The site on this target, 6-O-methylguanine-DNA methyltransferase from Geotrichum candidum, mixes greasy helical side chains with acidic residues and an arginine-bearing loop. A binder must cover nonpolar surface without stranding charged groups away from water or a partner.

Target sequence: MVSDEAAQHYQLIYAAVRAVPAGRVTTYGRIAALTGRPRNARQVGYALKHLPRAEATTTTHFSTANVPWWRIIGSGGIVSMREAVADRDRQVEALQAEGVEVNGYKVDMRQYEWVLSQAQEEAVIDRLVSLE

Starting minibinder, the first lead: MDELFRAMAEELDAEDIEDLRRELEAARRRRRREGGRSAALQREISRLRKRFKVFLSMFLRLRGESMSNAEFDAVFDALLAA

A model of the two together, with the target as the first chain:
Amino acid sequence: MVSDEAAQHYQLIYAAVRAVPAGRVTTYGRIAALTGRPRNARQVGYALKHLPRAEATTTTHFSTANVPWWRIIGSGGIVSMREAVADRDRQVEALQAEGVEVNGYKVDMRQYEWVLSQAQEEAVIDRLVSLE
Amino acid sequence: MDELFRAMAEELDAEDIEDLRRELEAARRRRRREGGRSAALQREISRLRKRFKVFLSMFLRLRGESMSNAEFDAVFDALLAA
């Protein structure tokens, strides 16, 4: 996955993940849908797995410093071993630091799932369209 | 319009582009059958417009080109109407 198309797709995924607010979660499938490829949940996971690590002083590109990868979880609220950067315990810690309750590696999606209005979705899409 | 999708499929994932084309065609057929007033159909068309906008922006970016939001909407409206 090193083609120009694949790199652009990764940028779209990272930008969409950055839109997820603190204290909320969403699924790999939901991010896939936001990037226009609703069948590509696996590719979202793969992109997060390959999220570059970055130096703390420069974050002009997408990296673990500016992409909240921990907010993306499996369907049904399952914190899984598919995380790009860290094991599931580190993901749970990151979620808990934002006030998200995690019980047995599961998040109550009725309480914590990010639900977008049409206006919020349009704002995300406009941001994705203008990436450069 | 077939030329646009063909060109997009050459630069982007061809399966994704074919899915988009197929969904657009289905929406056009459903709109003709249902008269275009269904709230469910309008929500589907809104989702499809957003998907198209993302794909077309990727395509244009790969070519060093750009398009305004109004231009994106005009292209989509033309495709849906055809």
């Amino acid at each position: 996955m090193v083609s120009d198309e694949a790199a652009q797709h990764y940028q779209l995924i990272y930008a969409a993940v950055r839109a997820v607010p603190a204290g909320r979660v969403t699924t790999y499938g939901r991010i896939a849908a936001l990037t226009g490829r609703p069948r590509n949940a696996r590719q979202v996971g793969y992109a997060l797995k390959h999220l570059p690590r970055a130096e703390a002083t420069t974050t002009t590109h997408f990296s673990t410093a500016n992409v909240p990868w921990w907010r993306i979880i499996g369907s049904g609220g399952i914190v899984s071993m598919r995380e790009a950067v860290a094991d599931r315990d580190r993901q749970v810690e990151a979620l808990q630091a934002e006030g998200v309750e995690v019980n047995g590696y599961k998040v109550d999606m009725r309480q914590y799932e990010w639900v977008l209005s049409q206006a919020q979705e349009e704002a995300v899409i406009d941001r994705l369209v203008s990436l450069e | 319009m077939d030329e646009l999708f063909r060109a997009m499929a050459e630069e982007l994932d061809a399966e994704d582009i074919e899915d988009l084309r197929r969904e657009l065609e289905a929406a056009r057929r459903r709109r003709r059958r249902e008269g275009g007033r269904s709230a469910a159909l309008q929500r589907e068309i809104s989702r499809l417009r957003k998907r198209f906008k993302v794909f077309l922006s990727m395509f244009l970016r790969l070519r060093g080109e750009s398009m305004s939001n109004a231009e994106f909407d005009a292209v989509f409206d033309a495709l849906l109407a055809a």

All structures and binding effects here are computed, and none is measured. Edits always refer to the binder.

## Candidate 1

What do Leu12→Glu, in a loop, and Arg61→Glu, in helix 3, do?

Result: Predicted binding is weaker. Neither this candidate nor the start docks convincingly, so contacts offer no explanation.

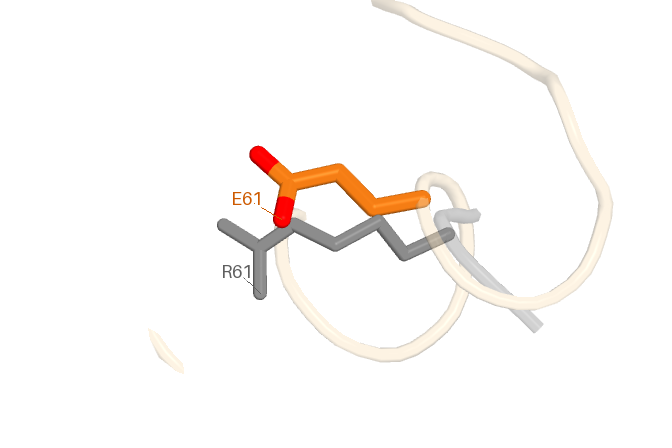
Arg61→Glu, old binder overlaid on the new pose, with the old side chain gray, the new orange, and no target residue (otherwise blue) near enough to draw. Dashes in these pictures mark polar contacts in a single prediction; a bond that most other predictions lack is treated as absent in the text.

## Candidate 2

How do Leu12→Ile and Val54→Ile, in helix 3, fare?

Result: Predicted binding is much stronger, making this the current lead. A defined pose appears, with Ile12 against target Glu5 and Ile54 against target Ile125 and Leu128. Isoleucine's extra carbon at 54 plausibly helps reach this greasy patch, though the edits arrive together.

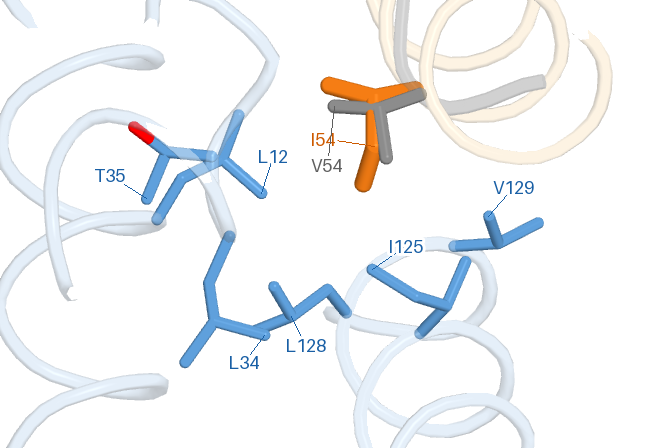
Val54→Ile near target Leu12, Ile125, Leu128 and Val129.

## Candidate 3

What follows from Ala39→Glu and Ile54→Val, both in helix 3?

Result: The candidate is less likely to bind, by the model. Position 39 makes no lasting contact either way. Val54 keeps target Ile125 but loses Leu128, suggesting that the shorter side chain underfills the patch.

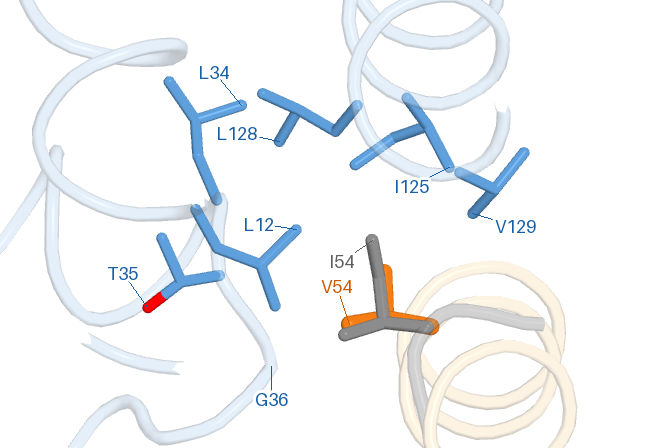
Ile54→Val near target Ile125, Leu128 and Val129.

## Candidate 4

What about Lys50→Arg, Ser57→Met and Met58→Tyr along helix 3?

Result: Predicted binding is far weaker, with no reliable pose. In the current lead, Lys50 pairs with target Glu121, Ser57 touches Val129, and Met58 lies against Glu5, Gln8, His9 and Leu12. All three replacements are larger, so crowding is possible, but no single edit can be blamed.

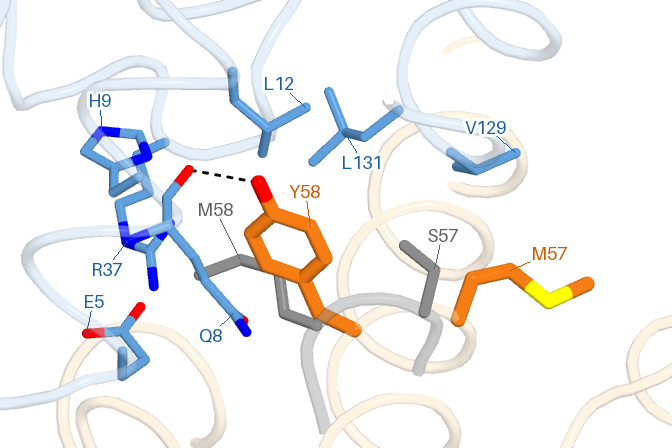
Met58→Tyr and Ser57→Met near target Gln8, His9, Leu12 and Val129.

## Candidate 5

What does Lys53→Ser do in helix 3?

Result: By the model, the candidate is much less likely to bind. Lys53's salt bridge to target Asp126 disappears and the binder docks differently, with Ser53 hydrogen bonding to the target's Ala33 backbone and touching Gly36 and Pro38. Lysine's length and charge may help position the helix.

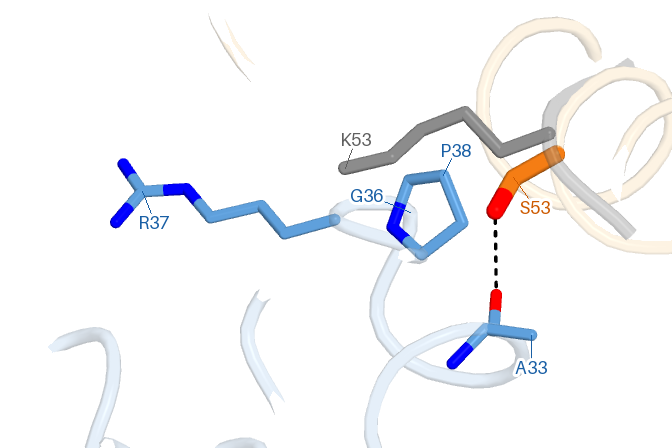
Lys53→Ser, old binder overlaid on the new pose, near target Ala33, Gly36 and Pro38.

## Candidate 6

How does Asn69→Gln, in helix 4, compare?

Result: Predicted binding is weaker. Asn69 grazes target Asp126, Val129 and Ser130, whereas Gln69 grazes only Asp126. Binder Phe72 also leaves target Val129, so the longer amide may unsettle this helix.

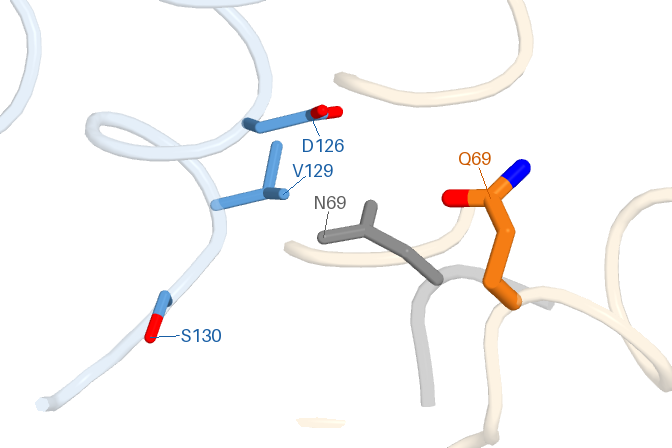
Asn69→Gln near target Asp126, Val129 and Ser130.

## Candidate 7

What happens with Arg61→Met?

Result: Predicted binding becomes much weaker, and no credible pose remains. Arg61 hydrogen bonds to target Gln8 and the backbone of Val129 and Leu131. Methionine offers length but no charge or side-chain hydrogen-bond donor, which probably explains the loss.

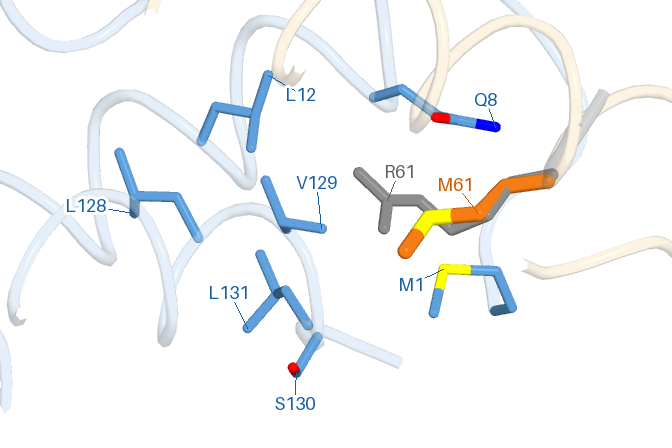
Arg61→Met, overlaid on the earlier pose, near target Gln8, Val129 and Leu131.

## Candidate 8

What comes of Asp16→Asn, in helix 2, with Ile54→Glu?

Result: This pair is far less likely to bind, by the model, and docking becomes uncertain. Asn16 lacks the charge for Asp16's salt bridge to target Arg37, while Glu54 would bring a charge against target Ile125 and Leu128. Either could hurt.

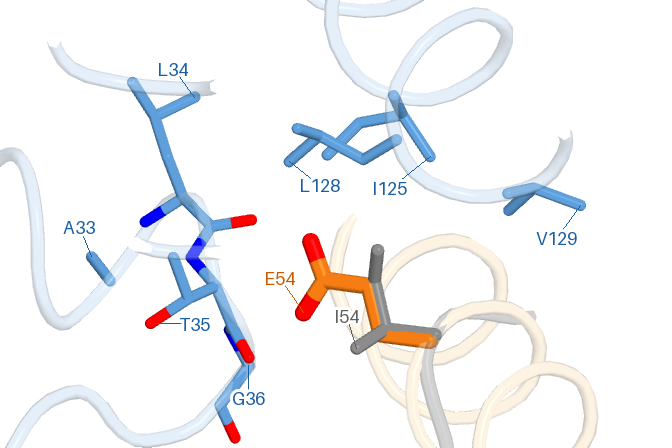
Ile54→Glu, overlaid on the earlier pose, near target Ile125, Leu128 and Val129.

## Candidate 9

And Ile54→Thr by itself?

Result: Predicted binding is much weaker, again without a dependable pose. Threonine branches like isoleucine but is shorter and polar. The patch at target Ile125 and Leu128 appears to need nonpolar bulk.

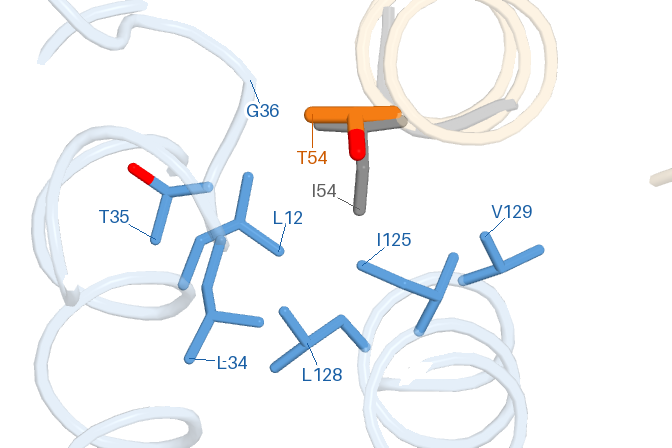
Ile54→Thr, overlaid on the earlier pose, near target Ile125, Leu128 and Val129.

## Candidate 10

What is the effect of Phe72→Met in helix 4?

Result: Predicted binding is stronger, and this becomes the current lead. Both side chains rest on target Val129, where flexible methionine may fit more easily. The contacts do not explain the gain: binder Lys53 loses its salt bridge to target Asp126, and Met58 leaves target Glu5.

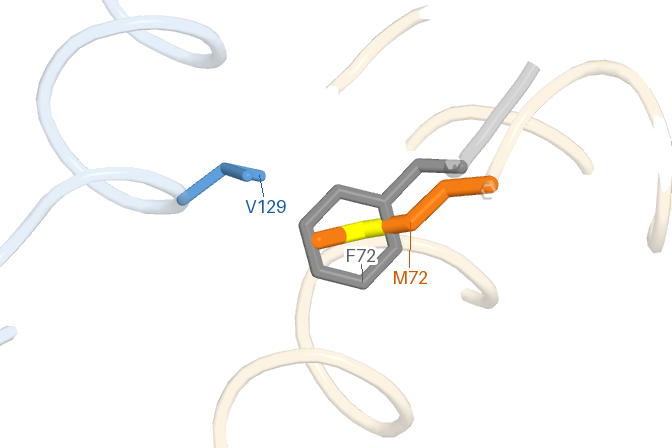
Phe72→Met beside target Val129.

## Candidate 11

How does Asp13→Pro play out in the loop before helix 2?

Result: The candidate is more likely to bind, by the model, and takes over as the current lead. Asp13 only brushes target Glu5 and Arg37, while Pro13 sits against Glu5. Proline may stiffen the loop and relieve repulsion between acids. Binder Ile54 also trades target Leu128 for Thr35.

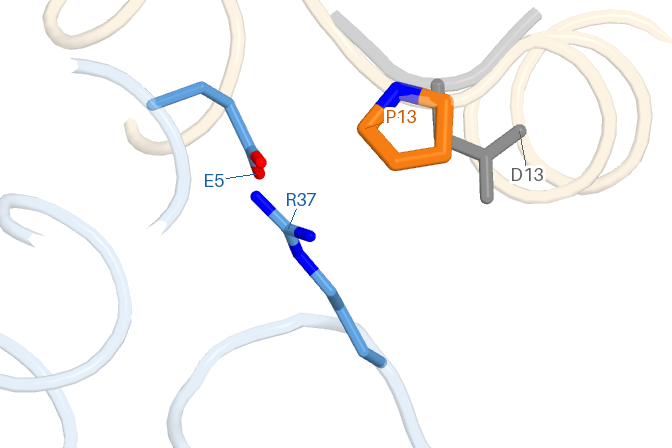
Asp13→Pro near target Glu5 and Arg37.

## Candidate 12

What do Asp16→Tyr and Asp19→Glu do in helix 2?

Result: Predicted binding is far weaker. The aspartates formed salt bridges with target Arg37 and Arg39, respectively. The pose now shifts, and neither replacement holds a contact. Disturbing both anchors together may release the target's loop.

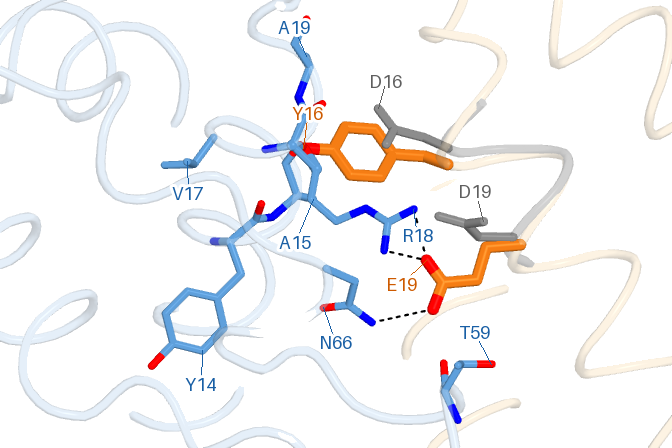
Asp16→Tyr and Asp19→Glu, old binder overlaid on the new pose, near target Tyr14, Val17 and Arg18.

## Candidate 13

How do Met58→Leu and Arg61→Gly compare?

Result: The model makes this candidate much less likely to bind, and finds no trustworthy pose. Met58 had covered target Gln8 and Leu12. Glycine removes Arg61's hydrogen-bonding side chain and may loosen the helix. That echoes candidate 7, although Leu58 could contribute.

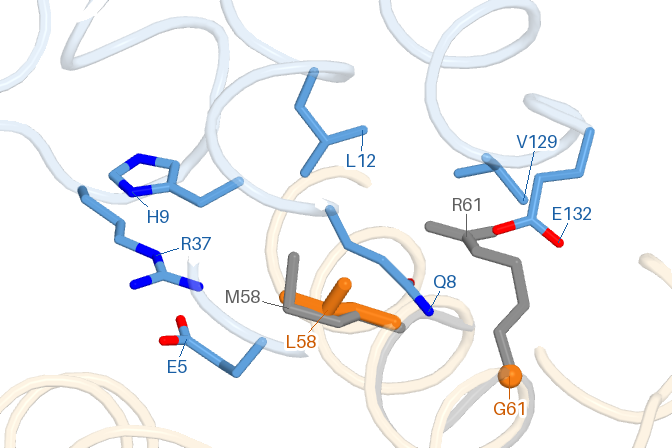
Arg61→Gly and Met58→Leu, overlaid on the earlier pose, near target Gln8, Leu12 and Val129.

## Candidate 14

What about Glu11→Asp in helix 1 and Phe55→Trp in helix 3?

Result: Predicted binding is weaker. Position 11 skims target Glu5 either way. Phe55 lay against target Gly36 and Arg37; Trp55 keeps Arg37 and hydrogen bonds to the Gly36 backbone, while binder Arg51 loses its own bond there. The larger ring may simply displace an existing interaction.

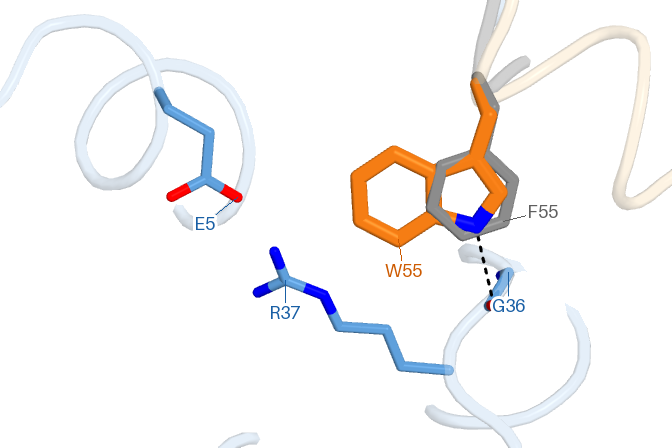
Phe55→Trp near target Gly36 and Arg37.

## Candidate 15

What follows from Ile12→Leu, Asp16→Tyr and Met58→Gln?

Result: Predicted binding is stronger, giving a new current lead. Position 12 stays peripheral. Tyr16 replaces the salt bridge by lying along target Arg37 through Asn40, hydrogen bonding to Asn40 and the Arg39 backbone. Gln58 keeps target Leu12 and hydrogen bonds to Arg37.

Credit belongs to the combination. Given candidate 12, Tyr16 seems to depend on its company, perhaps the retained Asp19 or the new Gln58.

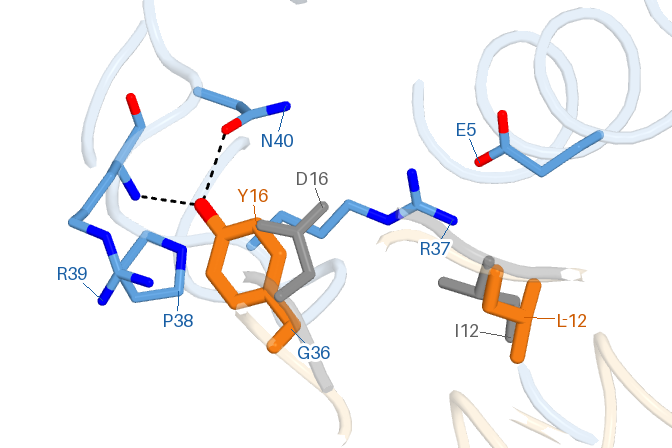
Asp16→Tyr and Ile12→Leu near target Glu5, Arg37, Pro38, Arg39 and Asn40.

## Candidate 16

How do Lys50→Asn and Arg61→Lys fare?

Result: By the model, this candidate is more likely to bind, so it becomes the current lead. Asn50 gives up the salt bridge to target Glu121 but still touches Ile125. Lys61, like the arginine, lies against target Gln8, and its backbone hydrogen bond goes to Leu131 instead of Glu132.

Binder Ser46 gains target Gln118 and Glu122, and Lys53 regains its salt bridge to target Asp126. Helix 3 may sit better, through either edit or both.

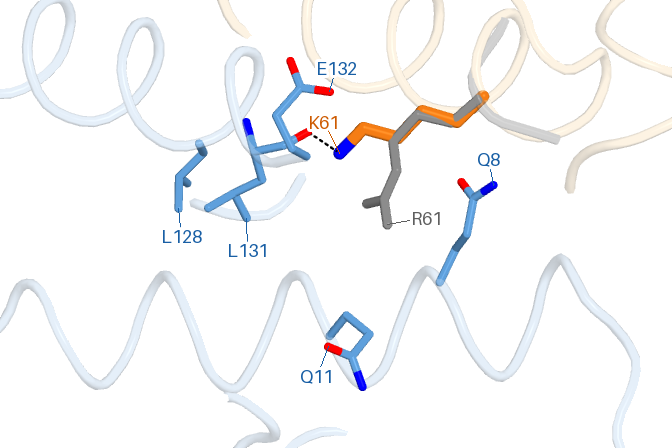
Arg61→Lys near target Gln8, Leu131 and Glu132.

## Candidate 17

What do Asn50→Ala and Gln58→Asp do?

Result: Predicted binding is much weaker, with no settled pose. Alanine may fall short of target Ile125. Aspartate could attract target Arg37, but may lack the reach for Gln58's hydrogen bond to it. Their effects cannot be separated.

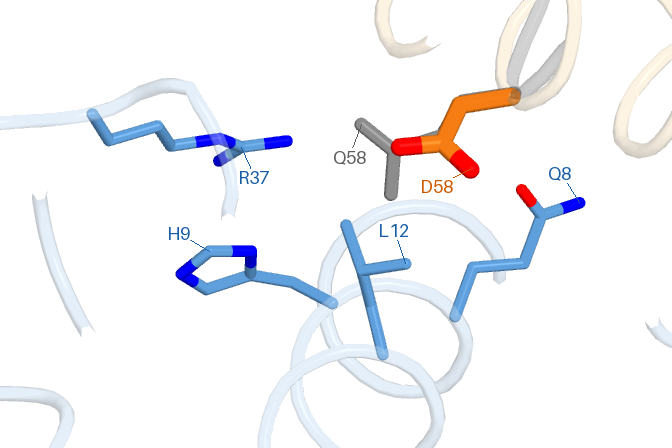
Gln58→Asp, overlaid on the earlier pose, near target Gln8, Leu12 and Arg37.

## What the target wants

Candidate 16 is the best overall, with a confidently modelled interface and predicted binding far stronger than the start's.

Final sequence: MDELFRAMAEELPAEYIEDLRRELEAARRRRRREGGRSAALQREISRLRNRFKIFLSQFLKLRGESMSNAEMDAVFDALLAA

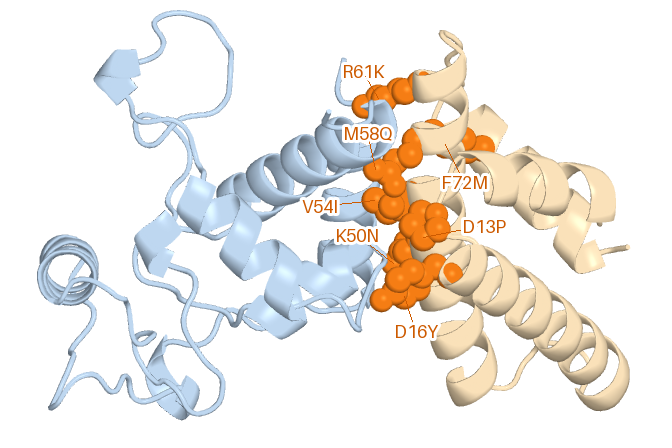
The final complex, target pale blue and binder pale orange, with side chains that differ from the start as orange spheres.

The predictions favor a nonpolar center, with binder Ile54 against target Leu12, Ile125, Leu128 and Val129, and Met72 also on Val129. Around it they favor long, positive side chains at binder positions 53, facing target Asp126, and 61, donating a hydrogen bond to the backbone near the target's C-terminus. The short amide of binder Asn69 suits target Asp126 and Ser130.

Along the target's Gly36–Asn40 loop, the favored binder offers Pro13 and the rings of Tyr16 and Phe55 for packing, Gln58 for a hydrogen bond to Arg37, and the acids Glu15 and Asp19 for Arg39. Tyr16, Asn50, Gln58 and Lys61 are supported only in combinations.

The predictions argue against smaller or polar residues at 54, serine at 53, glutamine at 69, and losing the positive donor at 61. Enlarging several interface side chains at once also calls for caution.